# Nanobody edits against a Streptomyces nuclear transport factor 2 family protein

The target is a nuclear transport factor 2 family protein from Streptomyces, possibly one domain of a longer chain. Every structure and binding change below was computed by a model that scores predicted interfaces, and none was measured. Residues are numbered sequentially along each chain.

Target sequence: MAESDAEGRVGTGPLGTHPDHTAPLGTDPDGTDPVGTDLIGVVRRFNAAINDRNLDALASLMSDEHTFVDSEGGVVRGKPACLEAWRGFFAAFPDYRNTFDDLIVRGDVVAVRGYSVCSRPELAGPALWTARVSGAVVDEWRVYTDSPEVRREFGLPLPLPDA

Starting nanobody, the first baseline: QVQLVESGGGSVQAGGSLRLSCAASGSISSFKFLGWYRQAPGKQRELVAAIVLEDSTVYADFVKGRFTISRDNAKNTVYLQMNSLKPEDTAVYYCKASKYAFGFNVDGDGYWGQGTQVTVSS

The two are predicted to dock like this:
């Protein structure tokens, strides 16, 4: 729902990823579904840090080898480099925000459909992201051009479902 | 391929001014990132100023209003006006251009000039 991530989105921001893992089972003590919620929680906190322009919070949510991959093939490797990229991005685009609409857990990856809001139209509109999560940190944050292929790969809702 | 050539460096006394120019061998109007970096001996290269998405400007905290970045698309040139120079501004200054708005990363995509020396004496 838009309310939970009303501070905006990161759609055309700096980075993206691949899934290749079975989910760690973070089932709450009664054996149901909280591990997916924990992964989603990490990713929602990552986005909240972006929307708040909070570099310290972002740093606490990045692994040391954190990688950003953008939708045009750019790669930023390592936590210090990624934080410097975010510092510049926040300074350049102070009204940028991401809103997450759908979050799907696929193994250790959270796939996200949503949109970005920004006064710069180049940075606004529908967006797709993935985050690879280990424990309480994000190993890779990736931005995708919105496409049916990416949505199908991660089970995200399609405007024209394959079925 | 685009080549970038910096000029306008030199020696100046503290409190003085310099204007750096970065001339591109091709059109700069398609670049989403145009920036100036500097590197002092023994230090890492650091962002000084950038223009992103044509008209959004970013300045490092140490600039404190002393420098102004600008562009002239007709001349394919980016400028850095440096006023109130201090000895700690002594460095090699580099121009960077990228087709990606996220060109803030020193190790990322982009085209770099060879640099121009700025020396500020007390």
């Amino acid at each position: 729902m838009a309310e939970s991530d009303a501070e905006g989105r990161v759609g055309t921001g700096p980075l993206g990823t691949h899934p290749d893992h079975t989910a760690p089972l973070g089932t709450d003590p009664d054996g149901t579904d909280p591990v997916g919620t924990d992964l989603i929680g990490v990713v929602r906190r990552f986005n909240a840090a972006i929307n708040d322009r909070n570099l310290d919070a972002l740093a606490s949510l990045m692994s040391d080898e954190h990688t950003f991959v953008d939708s045009e093939g750019g790669v930023v490797r390592g936590k210090p480099a990624c934080l410097e990229a975010w510092r510049g991005f926040f300074a350049a685009f102070p009204d940028y925000r991401n809103t997450f609409d759908d979050l799907i857990v696929r193994g250790d990856v959270v796939a996200v459909r949503g949109y970005s809001v920004c006064s710069r139209p180049e940075l606004a509109g529908p967006a797709l992201w993935t985050a690879r999560v280990s424990g309480a940190v994000v190993d890779e944050w990736r931005v995708y051009t919105d496409s049916p292929e990416v949505r199908r790969e991660f089970g995200l809702p399609l405007p024209l479902p394959d079925a | 391929q685009v080549q970038l050539v910096e000029s306008g460096g030199g020696s100046v006394q503290a409190g003085g001014s310099l204007r750096l120019s970065c001339a591109a061998s091709g059109s700069i109007s398609s670049f989403k990132f145009l920036g100036w970096y500097r590197q002092a001996p023994g230090k890492q290269r650091e962002l000084v100023a950038a223009i992103v998405l044509e008209d959004s400007t970013v300045y490092a905290d140490f600039v404190k209003g002393r420098f102004t970045i600008s562009r002239d698309n007709a001349k394919n040139t980016v400028y850095l006006q440096m006023n109130s120079l201090k000895p700690e501004d002594t460095a090699v200054y580099y121009c960077k251009a990228s087709k990606y708005a996220f060109g803030f990363n020193v190790d990322g995509d982009g085209y770099w000039g060879q640099g121009t020396q700025v020396t500020v004496s007390s």

## L53F

This edit replaced a leucine in CDR2, one of the nanobody's binding loops. In the baseline, L53 packed against the target's F93, R120, E122 and L123, and its backbone hydrogen-bonded to the target's R120.

Were the binder to take on L53F, the predicted result would be a large loss of binding. The model found no reliable placement for F53, so there were no new contacts to compare. Phenylalanine is bulkier than leucine and may not have suited the space. L53 stayed in the baseline.

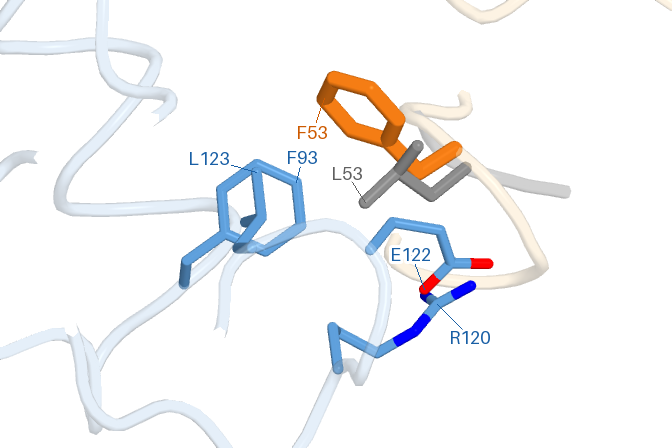
Close-up of L53F laid onto the earlier design's pose, with the old side chain gray, the new one orange and the target's F93, R120, E122 and L123 blue. Here and below, any dashes link polar atoms that lie close in one sampled model; the text goes by what most predictions agree on, which may be fewer bonds.

## F102V

F102 sits in CDR3, the longest of the binding loops. Its ring packed against the target's F89, on a helix. The edit put a smaller, still nonpolar valine there.

F102V appeared strongly detrimental to binding in the model. V102 had no dependable pose. Valine offers much less nonpolar surface than phenylalanine, which may be why the contact with the target's F89 was not kept. F102 remained.

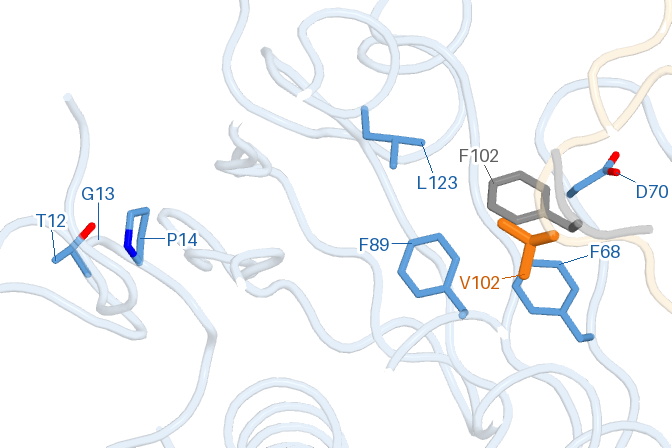
Close-up of F102V, with the target's T12, G13, P14, F68, D70, F89 and L123 drawn.

## F102M

The same phenylalanine, with its single packing contact on the target's F89, was changed to methionine, which is long, flexible and nonpolar.

After F102M, the binder was predicted to hold on to the target far more tightly than the baseline did. M102 packed against the target's F68, A85, W86 and F89, while L53 lost its contact with the target's E122. The broader nonpolar contact is the likely reason for the gain. F102M was carried forward into the baseline.

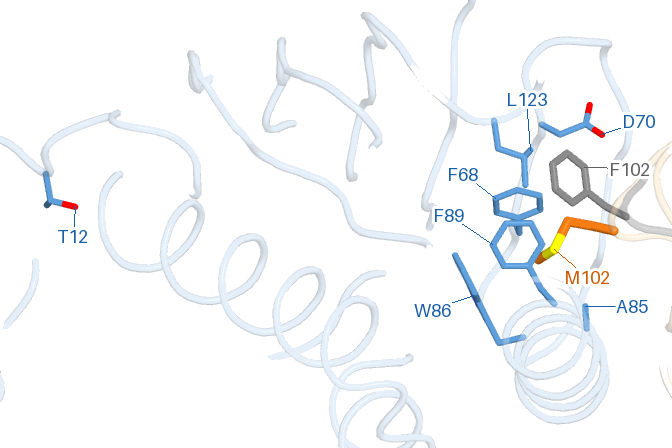
Close-up of F102M, with the target's T12, F68, D70, A85, W86, F89 and L123 drawn.

## S56Y/V58Y/Y100R

This design changed three residues. In CDR2, S56 packed on the target's F93 and hydrogen-bonded to its R120, and V58 packed on the target's A91 and A92. In CDR3, Y100 packed on the target's G74.

Against the baseline, S56Y/V58Y/Y100R was predicted to leave a much poorer binder. None of the three new side chains was placed with confidence. Two bulky tyrosines replacing small residues may have crowded the CDR2 contact, but the edits were not separated, so no one of them can be blamed. All three were dropped.

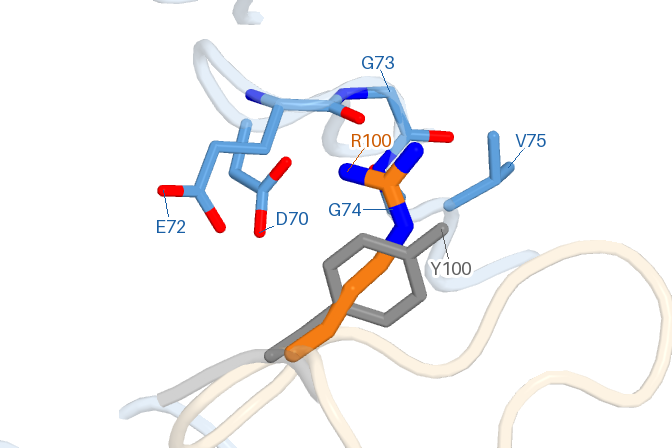
Close-up of Y100R laid onto the earlier design's pose, with the target's D70, E72, G73, G74 and V75 drawn.

## V106I

V106, late in CDR3, made only slight contact with the target's E84, an acidic residue on a helix. Isoleucine is a slightly larger side chain of the same nonpolar kind.

Were the binder to take on V106I, the predicted result would be essentially no change in binding. I106 made the same slight contact with the target's E84. A little more nonpolar bulk probably offers nothing to a charged neighbor. V106 was kept.

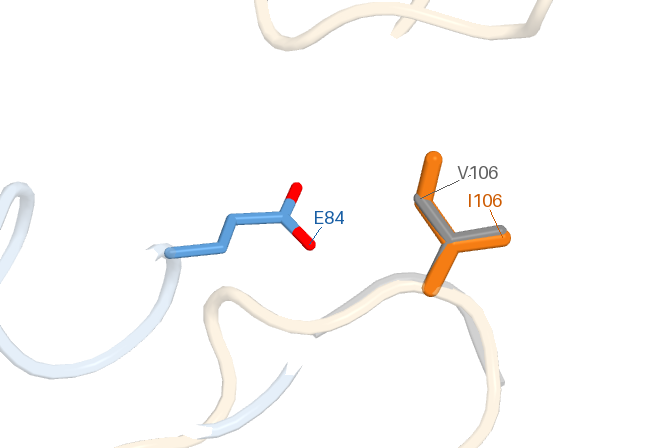
Close-up of V106I, with the target's E84 drawn.

## V52I

V52 in CDR2 packed on the target's A92 and F93. This edit, too, exchanged valine for isoleucine.

V52I appeared strongly detrimental to binding in the model. I52 still packed on the target's F93 but no longer on A92. One lost contact hardly explains so large a drop, and the contacts show no other cause at this position. V52 stayed.

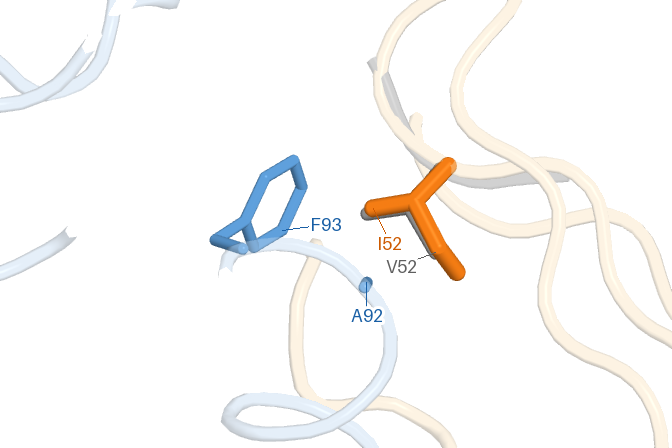
Close-up of V52I, with the target's A92 and F93 drawn.

## L53K/Y100L/F104W

L53 packed on the target's F93 and L123, with its backbone hydrogen-bonded to the target's R120. Y100 packed on the target's G74. F104, in CDR3, packed on the target's A85, G88 and F89.

After L53K/Y100L/F104W, the binder was predicted to hold on to the target far more loosely than the baseline did. No confident position emerged for any of the new residues. Lysine at 53 would bring a positive charge near the target's positive R120, a plausible contributor, though the design cannot show which edit mattered. The baseline was unchanged.

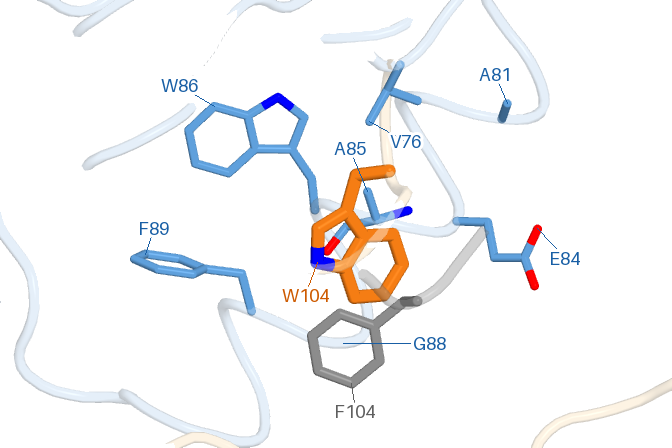
Close-up of F104W laid onto the earlier design's pose, with the target's V76, A81, E84, A85, W86, G88 and F89 drawn.

## V106S

V106 again had only its slight contact with the target's E84. Serine is smaller and polar.

Against the baseline, V106S was predicted to leave a better binder, by a plain margin. S106 formed hydrogen bonds to the target's E84, one of them from its backbone, and Y100 gained packing on the target's D70. A polar side chain suits an acidic neighbor, which probably accounts for the gain. V106S joined F102M in the baseline.

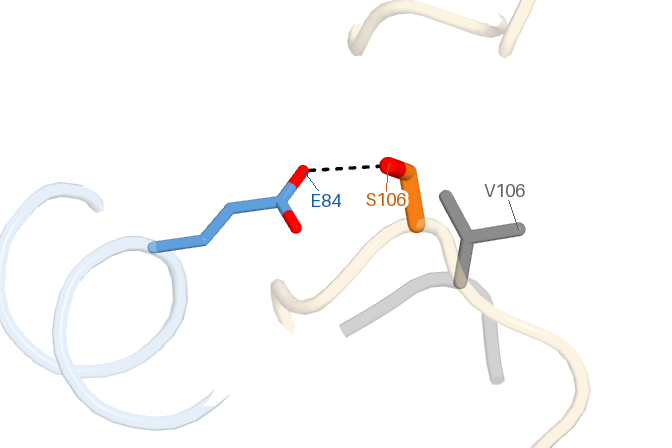
Close-up of V106S, with the target's E84 drawn.

## A101L

A101, between Y100 and M102 in CDR3, just reached the target's F89. Leucine extends the nonpolar side chain.

Were the binder to take on A101L, the predicted result would be about the same binding. L101 packed on the target's F89 and F93, but three contacts went elsewhere: Y100 with the target's D70, F104 with its F89, and N105 with its V76. The gains and losses may have cancelled out. A101 was retained for now.

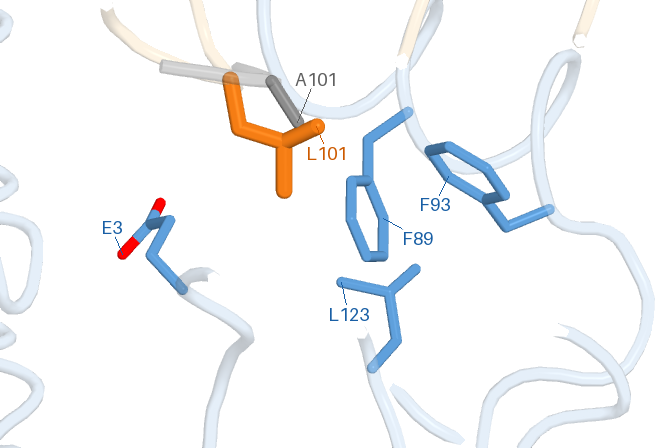
Close-up of A101L, with the target's E3, F89, F93 and L123 drawn.

## Y100K

Y100 packed on the target's D70 and G74, which lie on a strand. The edit swapped its aromatic ring for a flexible, positively charged chain.

Y100K appeared strongly detrimental to binding in the model. K100 only grazed the target's D70, G74 and V75, and no salt bridge with D70 formed. The packing was probably lost without a charge pairing to replace it. Y100 stayed.

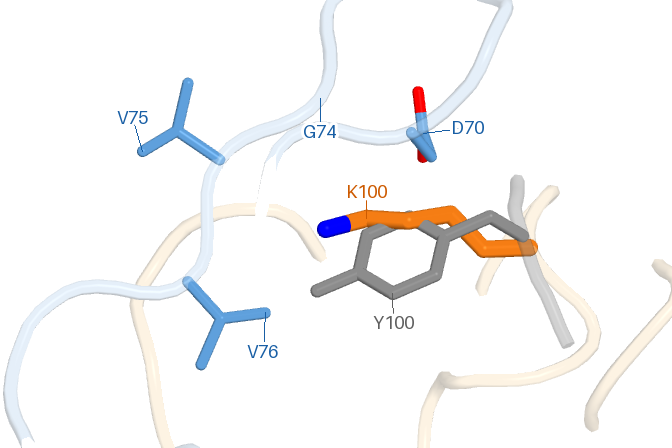
Close-up of Y100K, with the target's D70, G74, V75 and V76 drawn.

## V52L/D55Y/S106Y

V52 packed on the target's F93. D55, also in CDR2, made a salt bridge with the target's R120, and S106 held its hydrogen bonds to the target's E84.

After V52L/D55Y/S106Y, the binder was predicted to hold on to the target far more loosely than the baseline did. The new side chains had no trustworthy placement. Tyrosine carries no negative charge to pair with the target's R120, so D55Y may have contributed, but the three effects cannot be separated. None was kept.

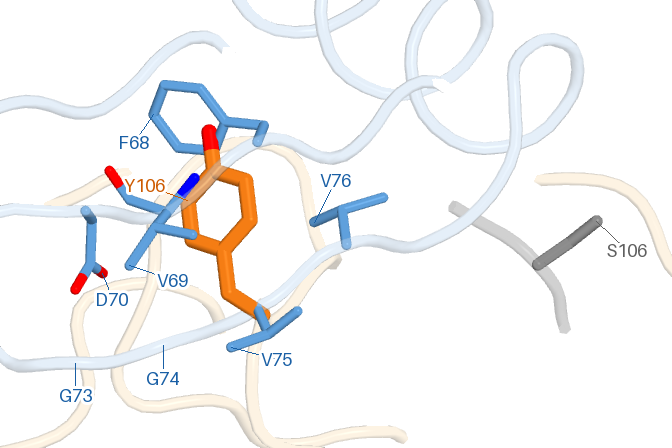
Close-up of S106Y laid onto the earlier design's pose, with the target's F68, V69, D70, G73, G74, V75 and V76 drawn.

## A101L/F104W/N105D

This design brought A101L back with two neighboring edits. A101 just reached the target's F89, F104 packed on the target's G88 and F89, and N105 packed on its V76 and A81.

Against the baseline, A101L/F104W/N105D was predicted to leave a plainly better binder. L101 packed on the target's F89, F93 and L123, and W104 on its A85, G88, F89 and A92. D105 kept only A81 and sat near the like-charged E84, while Y100 lost its contact with the target's D70. Wider nonpolar packing probably helped, but the credit belongs to the set. All three edits entered the baseline.

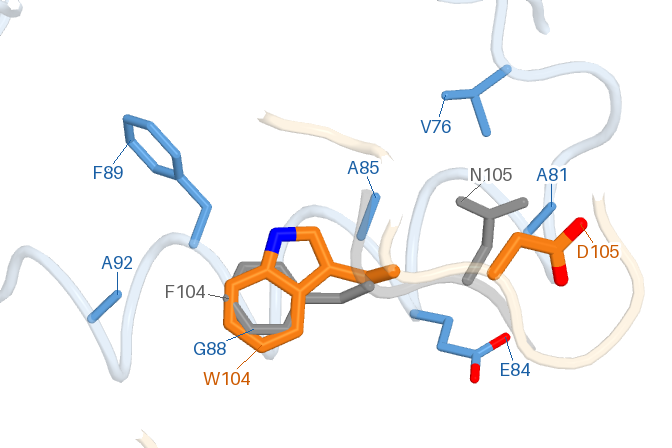
Close-up of F104W/N105D, with the target's V76, A81, E84, A85, G88, F89 and A92 drawn.

## Y100Q

Y100 now packed on the target's E72, G73 and G74. Glutamine is polar but uncharged, and has no ring.

Were the binder to take on Y100Q, the predicted result would be roughly unchanged binding. Q100 packed only on the target's G74, but its side chain hydrogen-bonded to the backbone of the target's V75. That bond may have made up for the lost packing. Y100 was left in place.

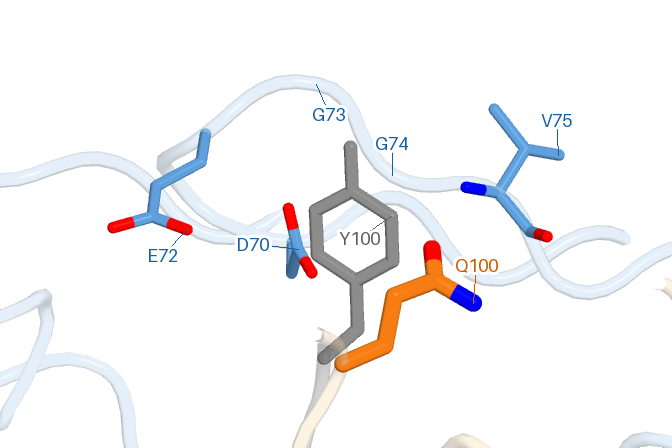
Close-up of Y100Q, with the target's D70, E72, G73, G74 and V75 drawn.

## M102F/W104F/S106V

M102 packed on the target's F68, A85, W86 and F89; W104 on its A85, G88, F89 and A92; and S106 hydrogen-bonded to its E84. This design returned all three positions to their starting residues.

M102F/W104F/S106V appeared strongly detrimental to binding in the model. F102 touched the same four target residues as M102, but F104 kept only G88, and V106 lost the hydrogen bonds to E84. Those losses fit the result, without showing how much each edit cost. The baseline stood.

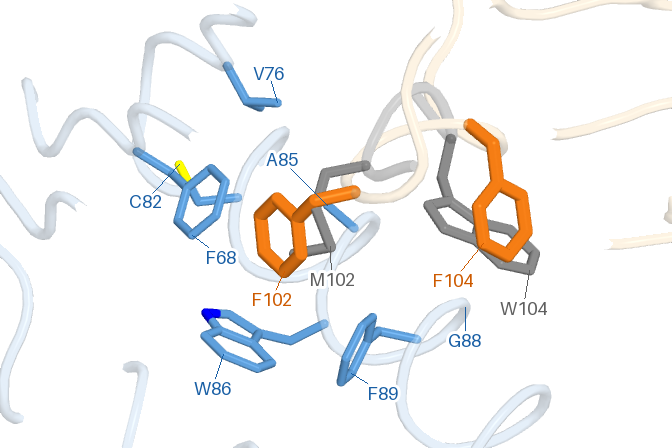
Close-up of M102F/W104F, with the target's F68, V76, C82, A85, W86, G88 and F89 drawn.

## S106F

S106 hydrogen-bonded to the target's E84, partly through its backbone. Phenylalanine is large and nonpolar.

After S106F, the binder was predicted to hold on to the target more loosely than the baseline did, by a plain margin. F106 made only marginal contact with the target's E84, and D105 moved out of that residue's vicinity. The lost hydrogen bonds are the likely reason, since a nonpolar ring cannot replace them. S106 was kept.

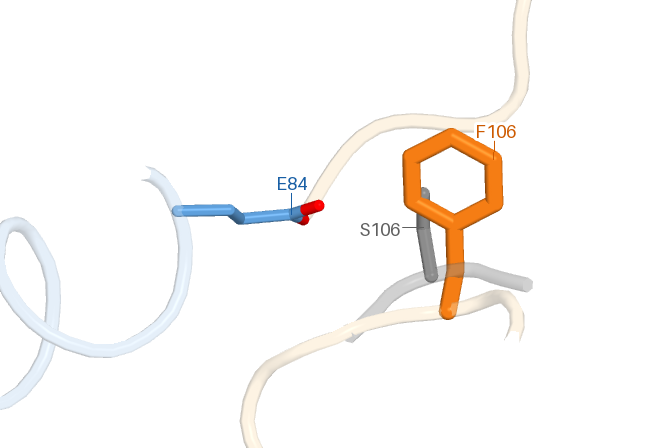
Close-up of S106F, with the target's E84 drawn.

## L53R/K99Y/Y100H

L53 packed on the target's F93, R120 and L123 and kept its backbone hydrogen bond to R120. K99, at the start of CDR3, lay at the edge of contact with the target's E72, and Y100 packed on the target's E72, G73 and G74.

Against the baseline, L53R/K99Y/Y100H was predicted to leave a much poorer binder. The model could not settle the new side chains. Arginine at 53 would place like charges together at the target's R120, which may have hurt, but the edits were tested only as a group. None was adopted.

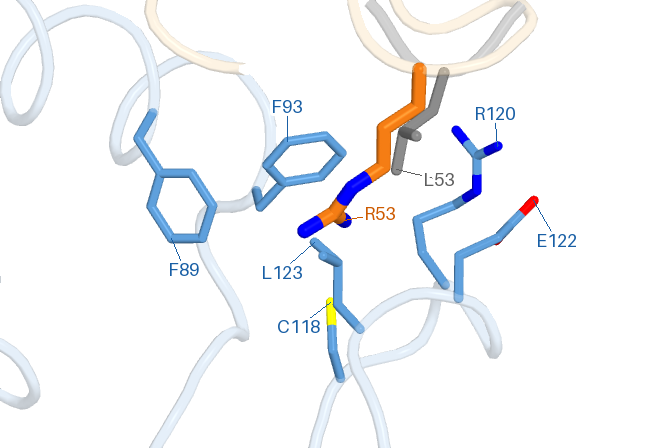
Close-up of L53R laid onto the earlier design's pose, with the target's F89, F93, C118, R120, E122 and L123 drawn.

## W104F

W104 packed on the target's A85, G88, F89 and A92. This design tested phenylalanine there on its own.

Were the binder to take on W104F, the predicted result would be little or no change in binding. F104 kept the target's A85, G88 and F89 and lost A92, and D105 no longer sat close to the target's E84. Another nonpolar aromatic side chain probably preserved enough of the packing. W104 stayed.

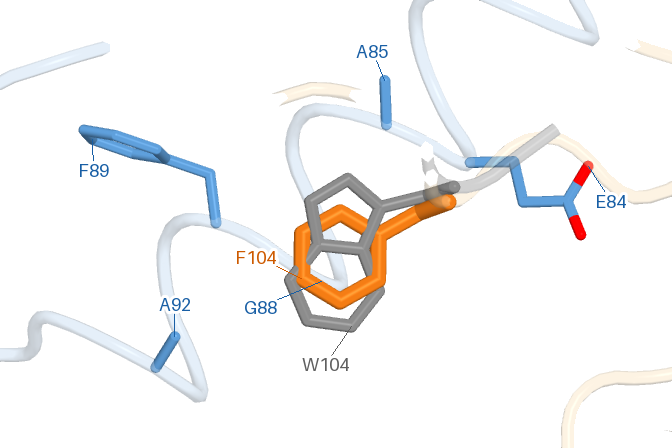
Close-up of W104F, with the target's E84, A85, G88, F89 and A92 drawn.

## The best design

The overall best carried A101L, F102M, F104W, N105D and V106S, and was predicted to bind far better than the starting nanobody.

Final sequence: QVQLVESGGGSVQAGGSLRLSCAASGSISSFKFLGWYRQAPGKQRELVAAIVLEDSTVYADFVKGRFTISRDNAKNTVYLQMNSLKPEDTAVYYCKASKYLMGWDSDGDGYWGQGTQVTVSS

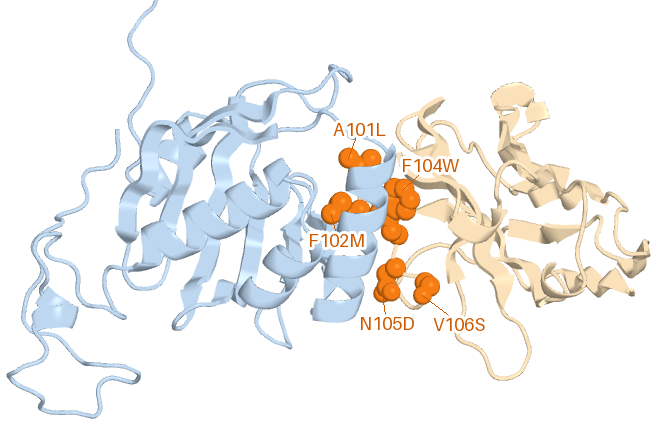
The whole final complex, with the target pale blue, the binder pale orange, and the side chains that differ from the start shown as orange spheres.

## What this target wants from a binder

The predictions favor a nonpolar CDR3 surface against the target's helix around A85, W86 and F89. Position 102 carried much of it: methionine was strongly preferred to the starting phenylalanine, and valine did badly. Position 104 wants a large aromatic, with tryptophan and phenylalanine about equal in the final setting. Leucine at 101 added contacts but changed little alone. Aspartate at 105 was tested only alongside other edits, and its closeness to the target's E84 is a reason for caution.

Beside the target's E84, position 106 favors a small polar residue. Serine was predicted to beat valine, isoleucine did no better than valine, and phenylalanine cost binding.

In CDR2, the predictions favor leaving V52 and L53 alone. Even isoleucine at 52 was costly, for reasons the contacts do not explain, and phenylalanine at 53 failed. Lysine and arginine at 53 failed only in company, but positive charge near the target's R120 looks unwise. D55 and S56 offer that arginine a salt bridge and a hydrogen bond, and V58 packs on the target's A91 and A92. These three were changed only in groups that failed, so keeping them is the cautious choice.

Position 100 tolerates tyrosine or glutamine, but lysine was predicted to be much worse despite the acidic D70 and E72 nearby. An opposite charge is not enough unless the side chain also makes firm contact.